# Editing a nanobody against an archaeal CARDB domain

The target was a CARDB domain-containing protein from Candidatus Micrarchaeota, and the sequence used may represent just one domain of it.

Target sequence: MTTFHISTKFYPIRLNAFMRNEVELTIEIENTGKEPLWTQCEVAVPAAVSLAADKEVERGRINVGIVNPNEIMTKKCKIYGSAKSYPDVYSIKLTVYGFGKDAAIVAREDKTVELRCERIR

The binder was a nanobody (VHH) of 116 residues, numbered sequentially along the chain rather than by an antibody scheme.

Starting nanobody: QVQLQESGGGLVQAGGSLRLSCAASGNIDENFVLGWYRQAPGKEREFVAGILNDAALYADSVKGRFTISRDNAKNTVYLQMNSLKPEDTAVYYCAATDLLSGVRYWGQGTQVTVSS

Backbone model:
Amino acid sequence: MTTFHISTKFYPIRLNAFMRNEVELTIEIENTGKEPLWTQCEVAVPAAVSLAADKEVERGRINVGIVNPNEIMTKKCKIYGSAKSYPDVYSIKLTVYGFGKDAAIVAREDKTVELRCERIR
Amino acid sequence: QVQLQESGGGLVQAGGSLRLSCAASGNIDENFVLGWYRQAPGKEREFVAGILNDAALYADSVKGRFTISRDNAKNTVYLQMNSLKPEDTAVYYCAATDLLSGVRYWGQGTQVTVSS
Repeated sequence: MTTFHISTKFYPIRLNAFMRNEVELTIEIENTGKEPLWTQCEVAVPAAVSLAADKEVERGRINVGIVNPNEIMTKKCKIYGSAKSYPDVYSIKLTVYGFGKDAAIVAREDKTVELRCERIR
Repeated sequence: QVQLQESGGGLVQAGGSLRLSCAASGNIDENFVLGWYRQAPGKEREFVAGILNDAALYADSVKGRFTISRDNAKNTVYLQMNSLKPEDTAVYYCAATDLLSGVRYWGQGTQVTVSS
């Protein structure tokens, strides 16, 4: 069974509550297996934030491309706050899918990361 | 629903080239792998090549000789087969696989025969 190693970071490290602003989520995906894989990353966010600036998008899929053995691919997406983004620690769910040559799912890795949302004084 | 129709097969001398085409109709989006399989007499159907968006993978036996490509405007996938060998003789099938559901759709196949 091939597996992925997923690393993440936010910049800036938190959202500001109750206003339009954004953070950039950087996702590093390493293929620790022996075969190249077509790779996709699904991102799911709570309804209090969005994956799009001008509409409510709670789920999106990123085409990572082919991740070769021992290769690390880096992808970025933005998470947007709005007037409804109350102070909380939001769970951002990542699912990385790997597909082998026969277009069969051969790897899945889940990761939950926390995004802090804080009120400005 | 997805429907697939292959064309371009035929008889070719060893060392020659052929280009297969597969016209796809129906609801195909960015979560579909479009690909080619082949089945020689007395053998099981085997993967030849696949493309997800712009990323292609190949069976080891054809890598470097075959190229898969896609024309999104025409909803058509191609297999350029170069340096053909008699062992490439098979019925070639186009396939579309929905990665979200796992459902696979098949064409009816096109015969490729490579003579010595």

The site on the target combined strand residues W38, Q40, R61, N63, G65, I66 and F99 with loop residues P36 and G100 through A103. Every structure and outcome here was computed, and none was measured. Each variant was made from the best design so far, called the template, and compared with it.

## V33->M and G50->D

V33->M in CDR1 with G50->D in CDR2 was predicted to be severely damaging. In the starting template, V33 packed against the target's W38 and A103, while G50 only grazed that tryptophan. The variant had no reliable pose. A carboxylate beside an indole ring could be costly to bury, but its effect could not be separated from that of the longer methionine.

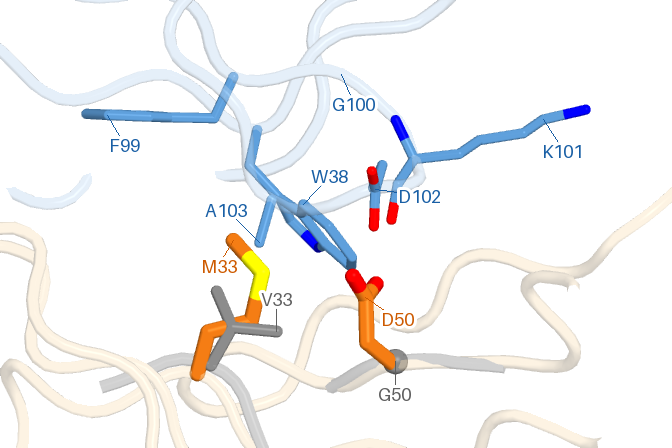
V33->M and G50->D, laid onto the earlier pose near target W38 and F99 through A103, with old side chains gray, new ones orange and target residues blue. Dashes in these pictures mark polar contacts in a single prediction; a bond that most other predictions lack is treated as absent in the text.

## N53->G and A56->P

The CDR2 pair N53->G and A56->P was predicted to be tolerated, with no real change. N53 had only brushed the target's N63, and glycine made no steady contact. Proline, like the alanine before it, lay lightly against target W38 and I66. The binder's E30 gained a backbone hydrogen bond to target N63. Both edited side chains seemed peripheral, and the template was retained.

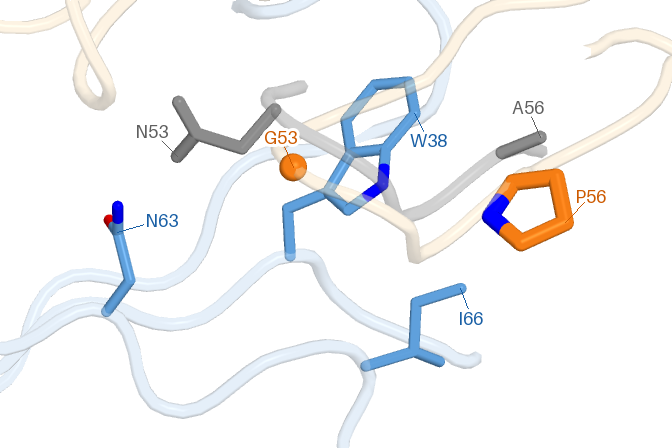
N53->G and A56->P with target W38, N63 and I66.

## L99->M

In CDR3, L99->M was predicted to be damaging. Leucine had packed on the target's F99 and A103, whereas methionine lay against target Y97, G98 and F99. The binder gained some packing on target F99 and W38, but its Y37 lost a hydrogen bond to target D102, its V33 left A103 and its L57 left K101. The unbranched side chain apparently favored a shifted pose with a poorer hold on the target loop.

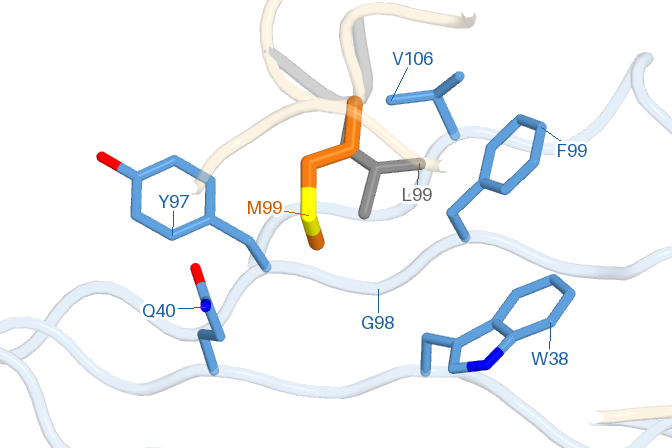
L99->M, with the old binder laid onto the new pose, near target W38, Q40, Y97, G98 and F99.

## T97->N and R104->Y

Combining T97->N and R104->Y, both in CDR3, was also predicted to be damaging. T97 had rested on the target's A103, and R104 had formed a salt bridge with target D102 and a hydrogen bond to its backbone. No trustworthy pose emerged. Asparagine lacks threonine's methyl group and tyrosine puts a ring in place of a flexible chain, so either might have fitted this loop poorly.

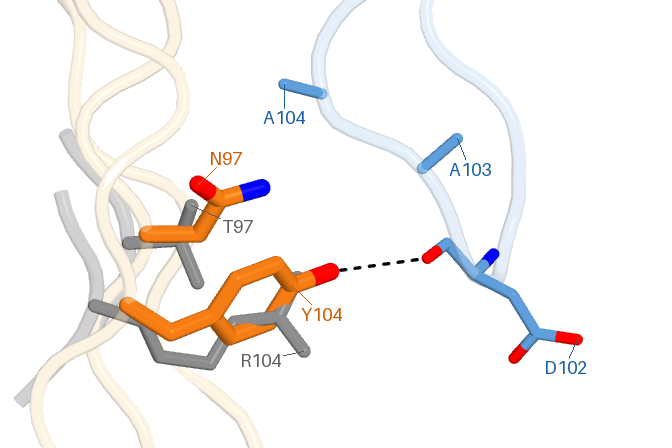
T97->N and R104->Y beside target D102, A103 and A104.

## N31->G and A55->I

N31->G in CDR1 and A55->I in CDR2 were together predicted to be heavily damaging. N31 had hydrogen-bonded to the target's Q40, while A55 made a backbone hydrogen bond to target W38 and packed on I66. The variant could not be placed with confidence. Glycine removed the amide partner for Q40, and isoleucine may have been too bulky where the backbone came so close to the target.

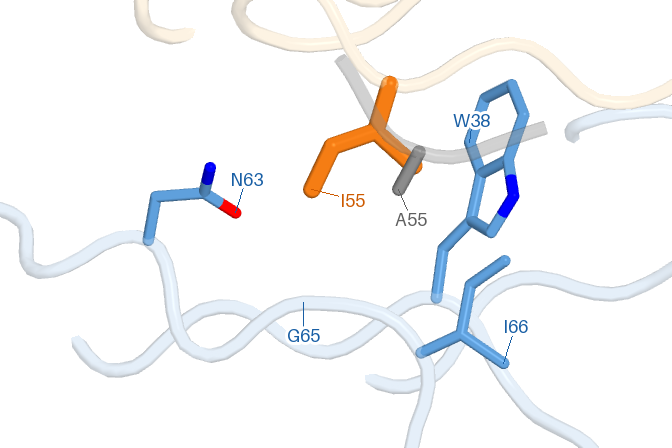
A55->I among target W38, N63, G65 and I66.

## L99->Y

On its own, L99->Y was predicted to be damaging. Tyrosine kept leucine's packing on the target's F99, gave up A103, and both packed on and hydrogen-bonded to Q40. Meanwhile the binder's N31 lost its own bond to that glutamine, Y37 lost its bond to target D102, and L57 came off target K101. The new hydrogen bond seemed to replace an existing one while the larger ring unsettled other contacts.

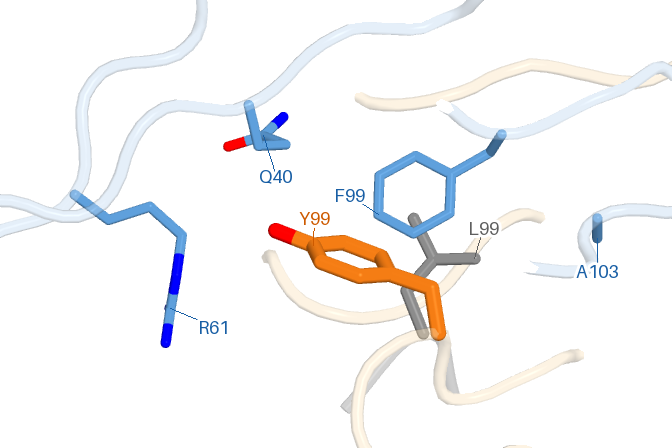
L99->Y with target Q40, R61, F99 and A103.

## A55->G and Y58->Q

The CDR2 edits A55->G and Y58->Q were predicted to be advantageous, and this variant became the template. The backbone hydrogen bonds from position 55 to the target's W38 and from position 58 to its K101 both survived, as main-chain bonds can when side chains change. Glycine gave up the packing on target I66, and the binder's L99 lost contact with target A103. These contacts did not explain the gain, and neither edit could be credited alone.

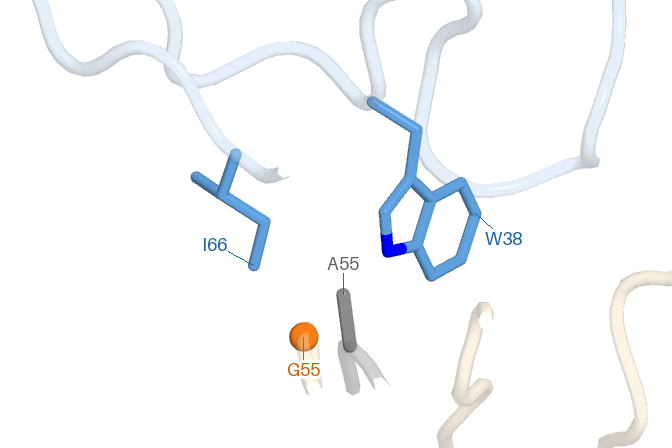
A55->G next to target W38 and I66.

## A56->L and T97->V

With A56->L in CDR2 and T97->V in CDR3, the variant was predicted to be severely damaged and had no dependable pose. A56 had sat at the edge of the target's W38 and I66, and T97 against its A103. Leucine may have needed more room than that edge offered. Valine matches threonine in shape but lacks the hydroxyl, which could also have mattered.

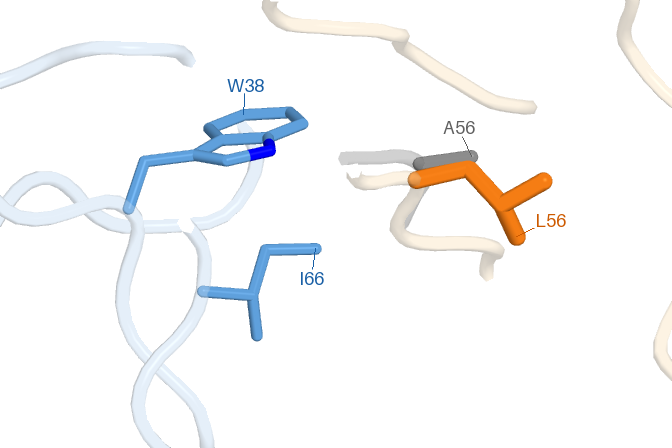
A56->L near target W38 and I66.

## V33->R

The single edit V33->R was predicted to be strongly damaging in this template. Arginine preserved valine's packing on the target's W38 and A103 and added a hydrogen bond to the backbone of K101. However, the binder's L57 stopped packing on that lysine, and Q58 lost its backbone bond to it. The arginine apparently reached the target loop at the expense of these CDR2 neighbors.

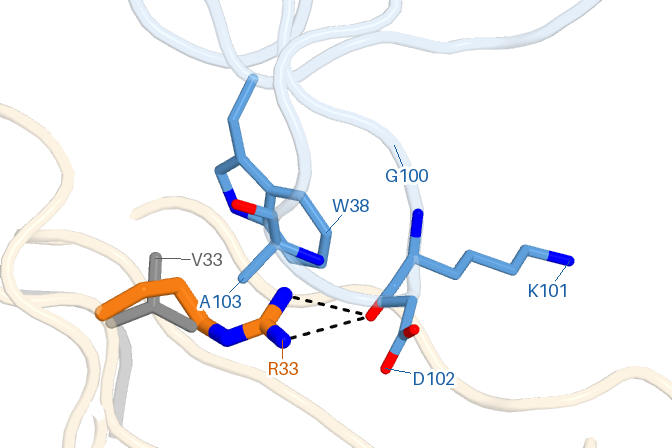
V33->R with target W38 and G100 through A103.

## G55->P and R104->W

G55->P together with R104->W was predicted to be very damaging, and the pose became uncertain. G55 had supplied the backbone hydrogen bond to the target's W38, and R104 had paired with its D102. Proline restricts the main chain and has no amide hydrogen, which could have disturbed the close approach to W38. Tryptophan may also have been too bulky beside the target loop.

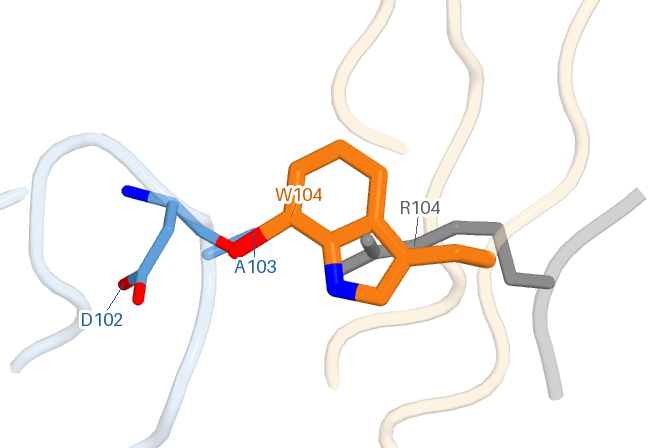
R104->W beside target D102 and A103.

## E30->R and L57->Q

Pairing E30->R in CDR1 with L57->Q in CDR2 was predicted to be highly damaging. E30 had made only glancing contact with the target's Q40 and N63, but L57 had packed against its P36, W38, I66 and K101. No convincing pose remained. A polar amide on that largely hydrophobic patch was a plausible cause, although the charge reversal could have contributed.

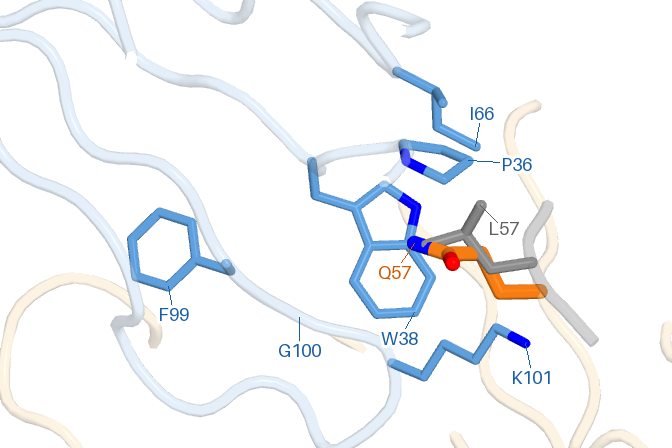
L57->Q among target P36, W38, I66 and F99 through K101.

## L52->N and L100->F

L52->N in CDR2 with L100->F in CDR3 was predicted to be severely damaging. Like the leucines they replaced, asparagine packed on the target's W38 and phenylalanine on its R61. The losses lay elsewhere: the binder's Y37, G55 and Q58 lost their hydrogen bonds to target D102, W38 and K101, respectively. A more polar neighbor for the tryptophan, or extra bulk at the arginine, may have shifted the binder.

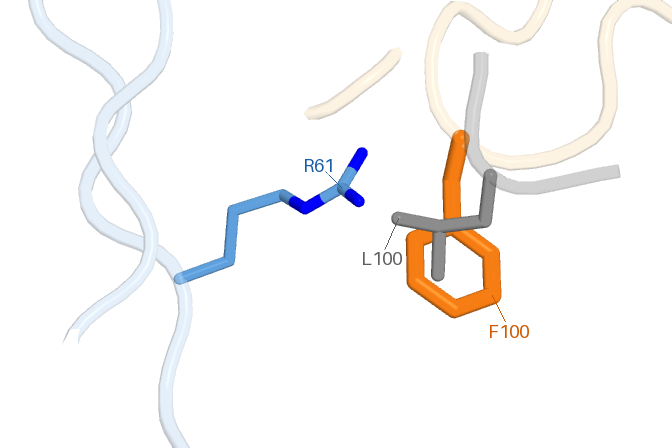
L100->F against target R61.

## L100->V

L100->V was predicted to be advantageous and was carried into the template. Valine packed on the target's R61 just as leucine had, and no other contact was clearly gained or lost. The contacts therefore left the gain unexplained, though a shorter side chain may have sat more comfortably against the arginine.

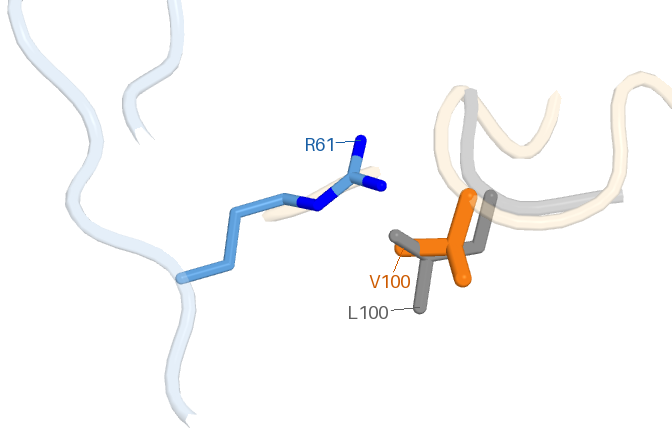
L100->V against target R61.

## V33->R and L57->M

V33->R, now accompanied by L57->M, was predicted to be advantageous, and both edits joined the template. Arginine again kept the packing on the target's W38 and A103 and bonded to the backbone of K101. Methionine retained leucine's contacts with target P36, W38 and I66, added L37 and left K101.

This arginine had fared very poorly alongside L57. Flexible methionine may have covered the hydrophobic patch while leaving the loop to R33. The template had also acquired V100 in the meantime, so that explanation remained an inference.

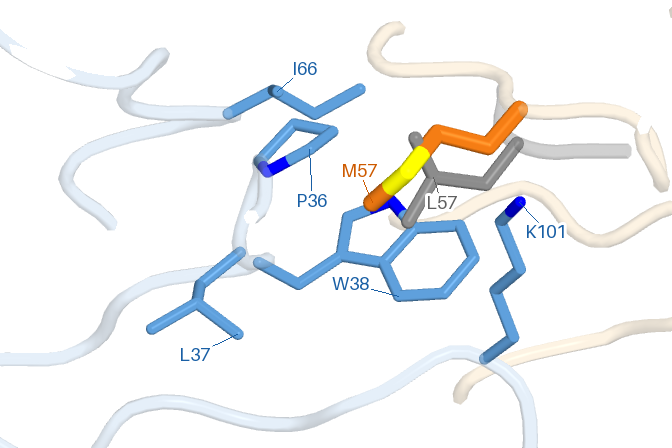
L57->M with target P36, L37, W38, I66 and K101.

## Q58->W and L99->T

Introducing Q58->W and L99->T was predicted to be strongly damaging. Q58 by now only skimmed the target's K101, and tryptophan did no more. L99 had been packing on target Q40 and F99, and threonine kept F99 while hydrogen-bonding to Q40.

The binder's R33 gained a bond to the backbone of target G100, and its N53 packed on N63. Against that, binder E30, N31 and Y37 lost their bonds to target N63, Q40 and D102. As with tyrosine, a hydroxyl at position 99 seemed to compete with N31, though the tryptophan's share was unknown.

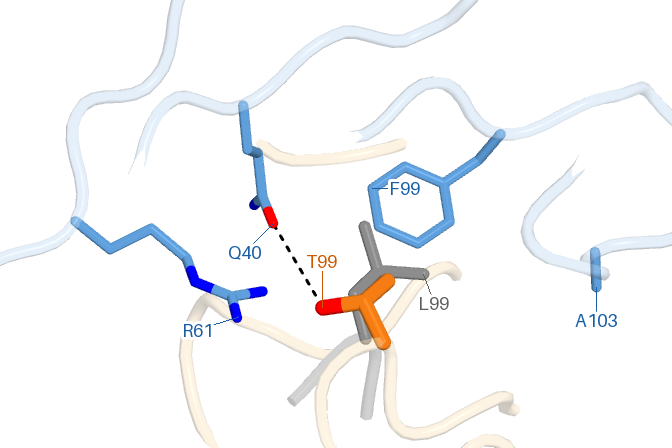
L99->T near target Q40, R61, F99 and A103.

## G55->A and R104->A

G55->A with R104->A was predicted to be advantageous, giving a new template. The restored alanine at 55 kept the backbone bond to the target's W38 and packed on G65 and I66. A104 made no lasting contact, giving up the arginine's salt bridge, hydrogen bond and packing at target D102.

The binder's R33 added a bond to the backbone of target G100, Y37 switched from D102 to the backbone of K101, and F47 packed on W38. Binder M57 left target L37, and D60 lost its salt bridge with K101. Backbone bonds and close packing apparently outweighed the lost charge pairs, although the edits were not tested separately.

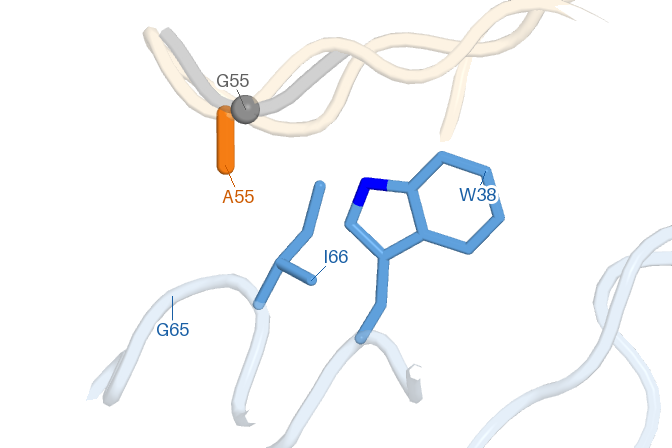
G55->A with target W38, G65 and I66.

## L99->V and V100->I

The conservative CDR3 edits L99->V and V100->I were predicted to be severely damaging. In this template, L99 packed on the target's Q40, F99 and A103 and made a backbone hydrogen bond to R61. Valine kept only F99, and isoleucine at 100 hardly reached R61, where valine had packed. The binder's N53 gained a bond to target N63, but E30 and N31 lost theirs to N63 and Q40. Moving a methylene between neighboring residues seemed to spoil the fit of both.

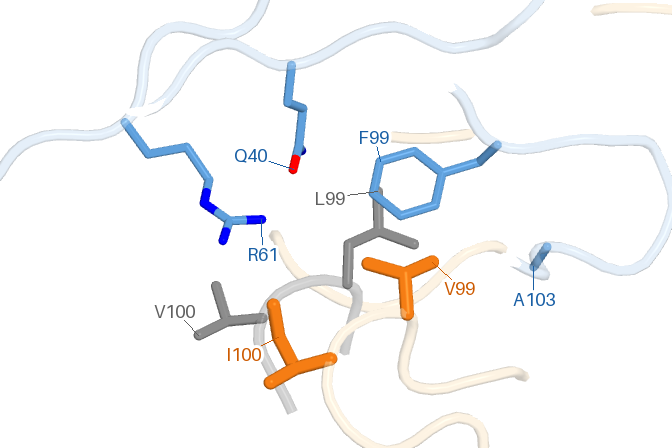
L99->V and V100->I with target Q40, R61, F99 and A103.

## R33->V

The reversion R33->V was predicted to be strongly damaging. Valine still packed on the target's W38 and A103 but could not replace arginine's hydrogen bonds to the backbone of G100 and K101. The binder's L99 also lost its backbone bond to target R61. This isolated the arginine's value in the current template, in contrast to its cost in an earlier one.

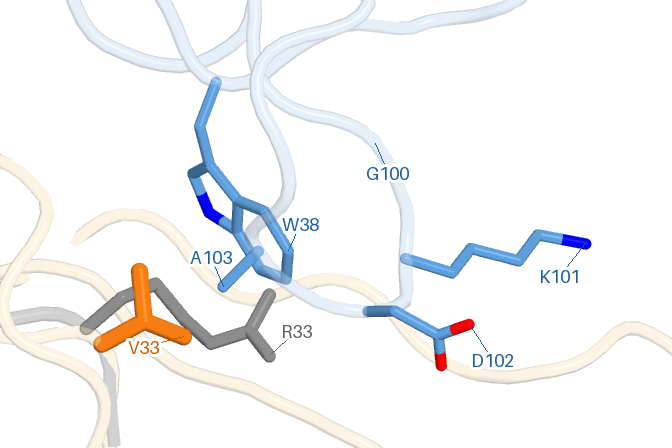
R33->V with target W38 and G100 through A103.

## The resulting design

The best design was the template formed by G55->A and R104->A. It differed from the start by V33->R, L57->M, Y58->Q, L100->V and R104->A, with position 55 back at alanine. It was predicted to be far better than the starting nanobody, with a confidently modelled interface.

Final nanobody: QVQLQESGGGLVQAGGSLRLSCAASGNIDENFRLGWYRQAPGKEREFVAGILNDAAMQADSVKGRFTISRDNAKNTVYLQMNSLKPEDTAVYYCAATDLVSGVAYWGQGTQVTVSS

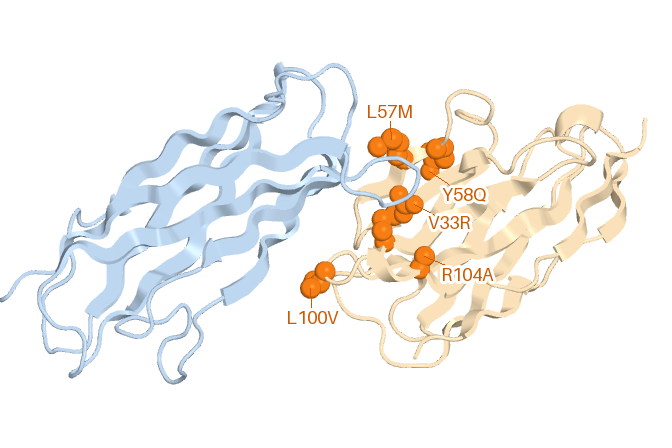
The whole final complex, with the target pale blue, the binder pale orange and side chains that differ from the start as orange spheres.

## What the predictions favored at this site

The predictions favored hydrophobic cover around the target's W38, supplied by binder F47, L52, M57 and the aliphatic stem of R33. Position 55 suited alanine or glycine, keeping its backbone bond to W38. Variants with bulk at 55 or polar residues at 52 or 57 fared badly, though each carried a second edit.

At the target's G100 to A103 loop, the models favored hydrogen bonds to the backbone from binder R33 and Y37, with T97 resting on A103. Arginine at 33 helped only in designs that also had M57 and V100. The salt bridge from binder 104 was dispensable, but variants with aromatics there did poorly.

Near target Q40, R61 and F99, the predictions favored leucine at binder 99, compact valine at 100, and N31 as the hydrogen-bonding partner for Q40. Every variant that replaced L99 was worse. Across the site, the models argued against adding a hydrogen bond where it displaced contacts already holding the pose.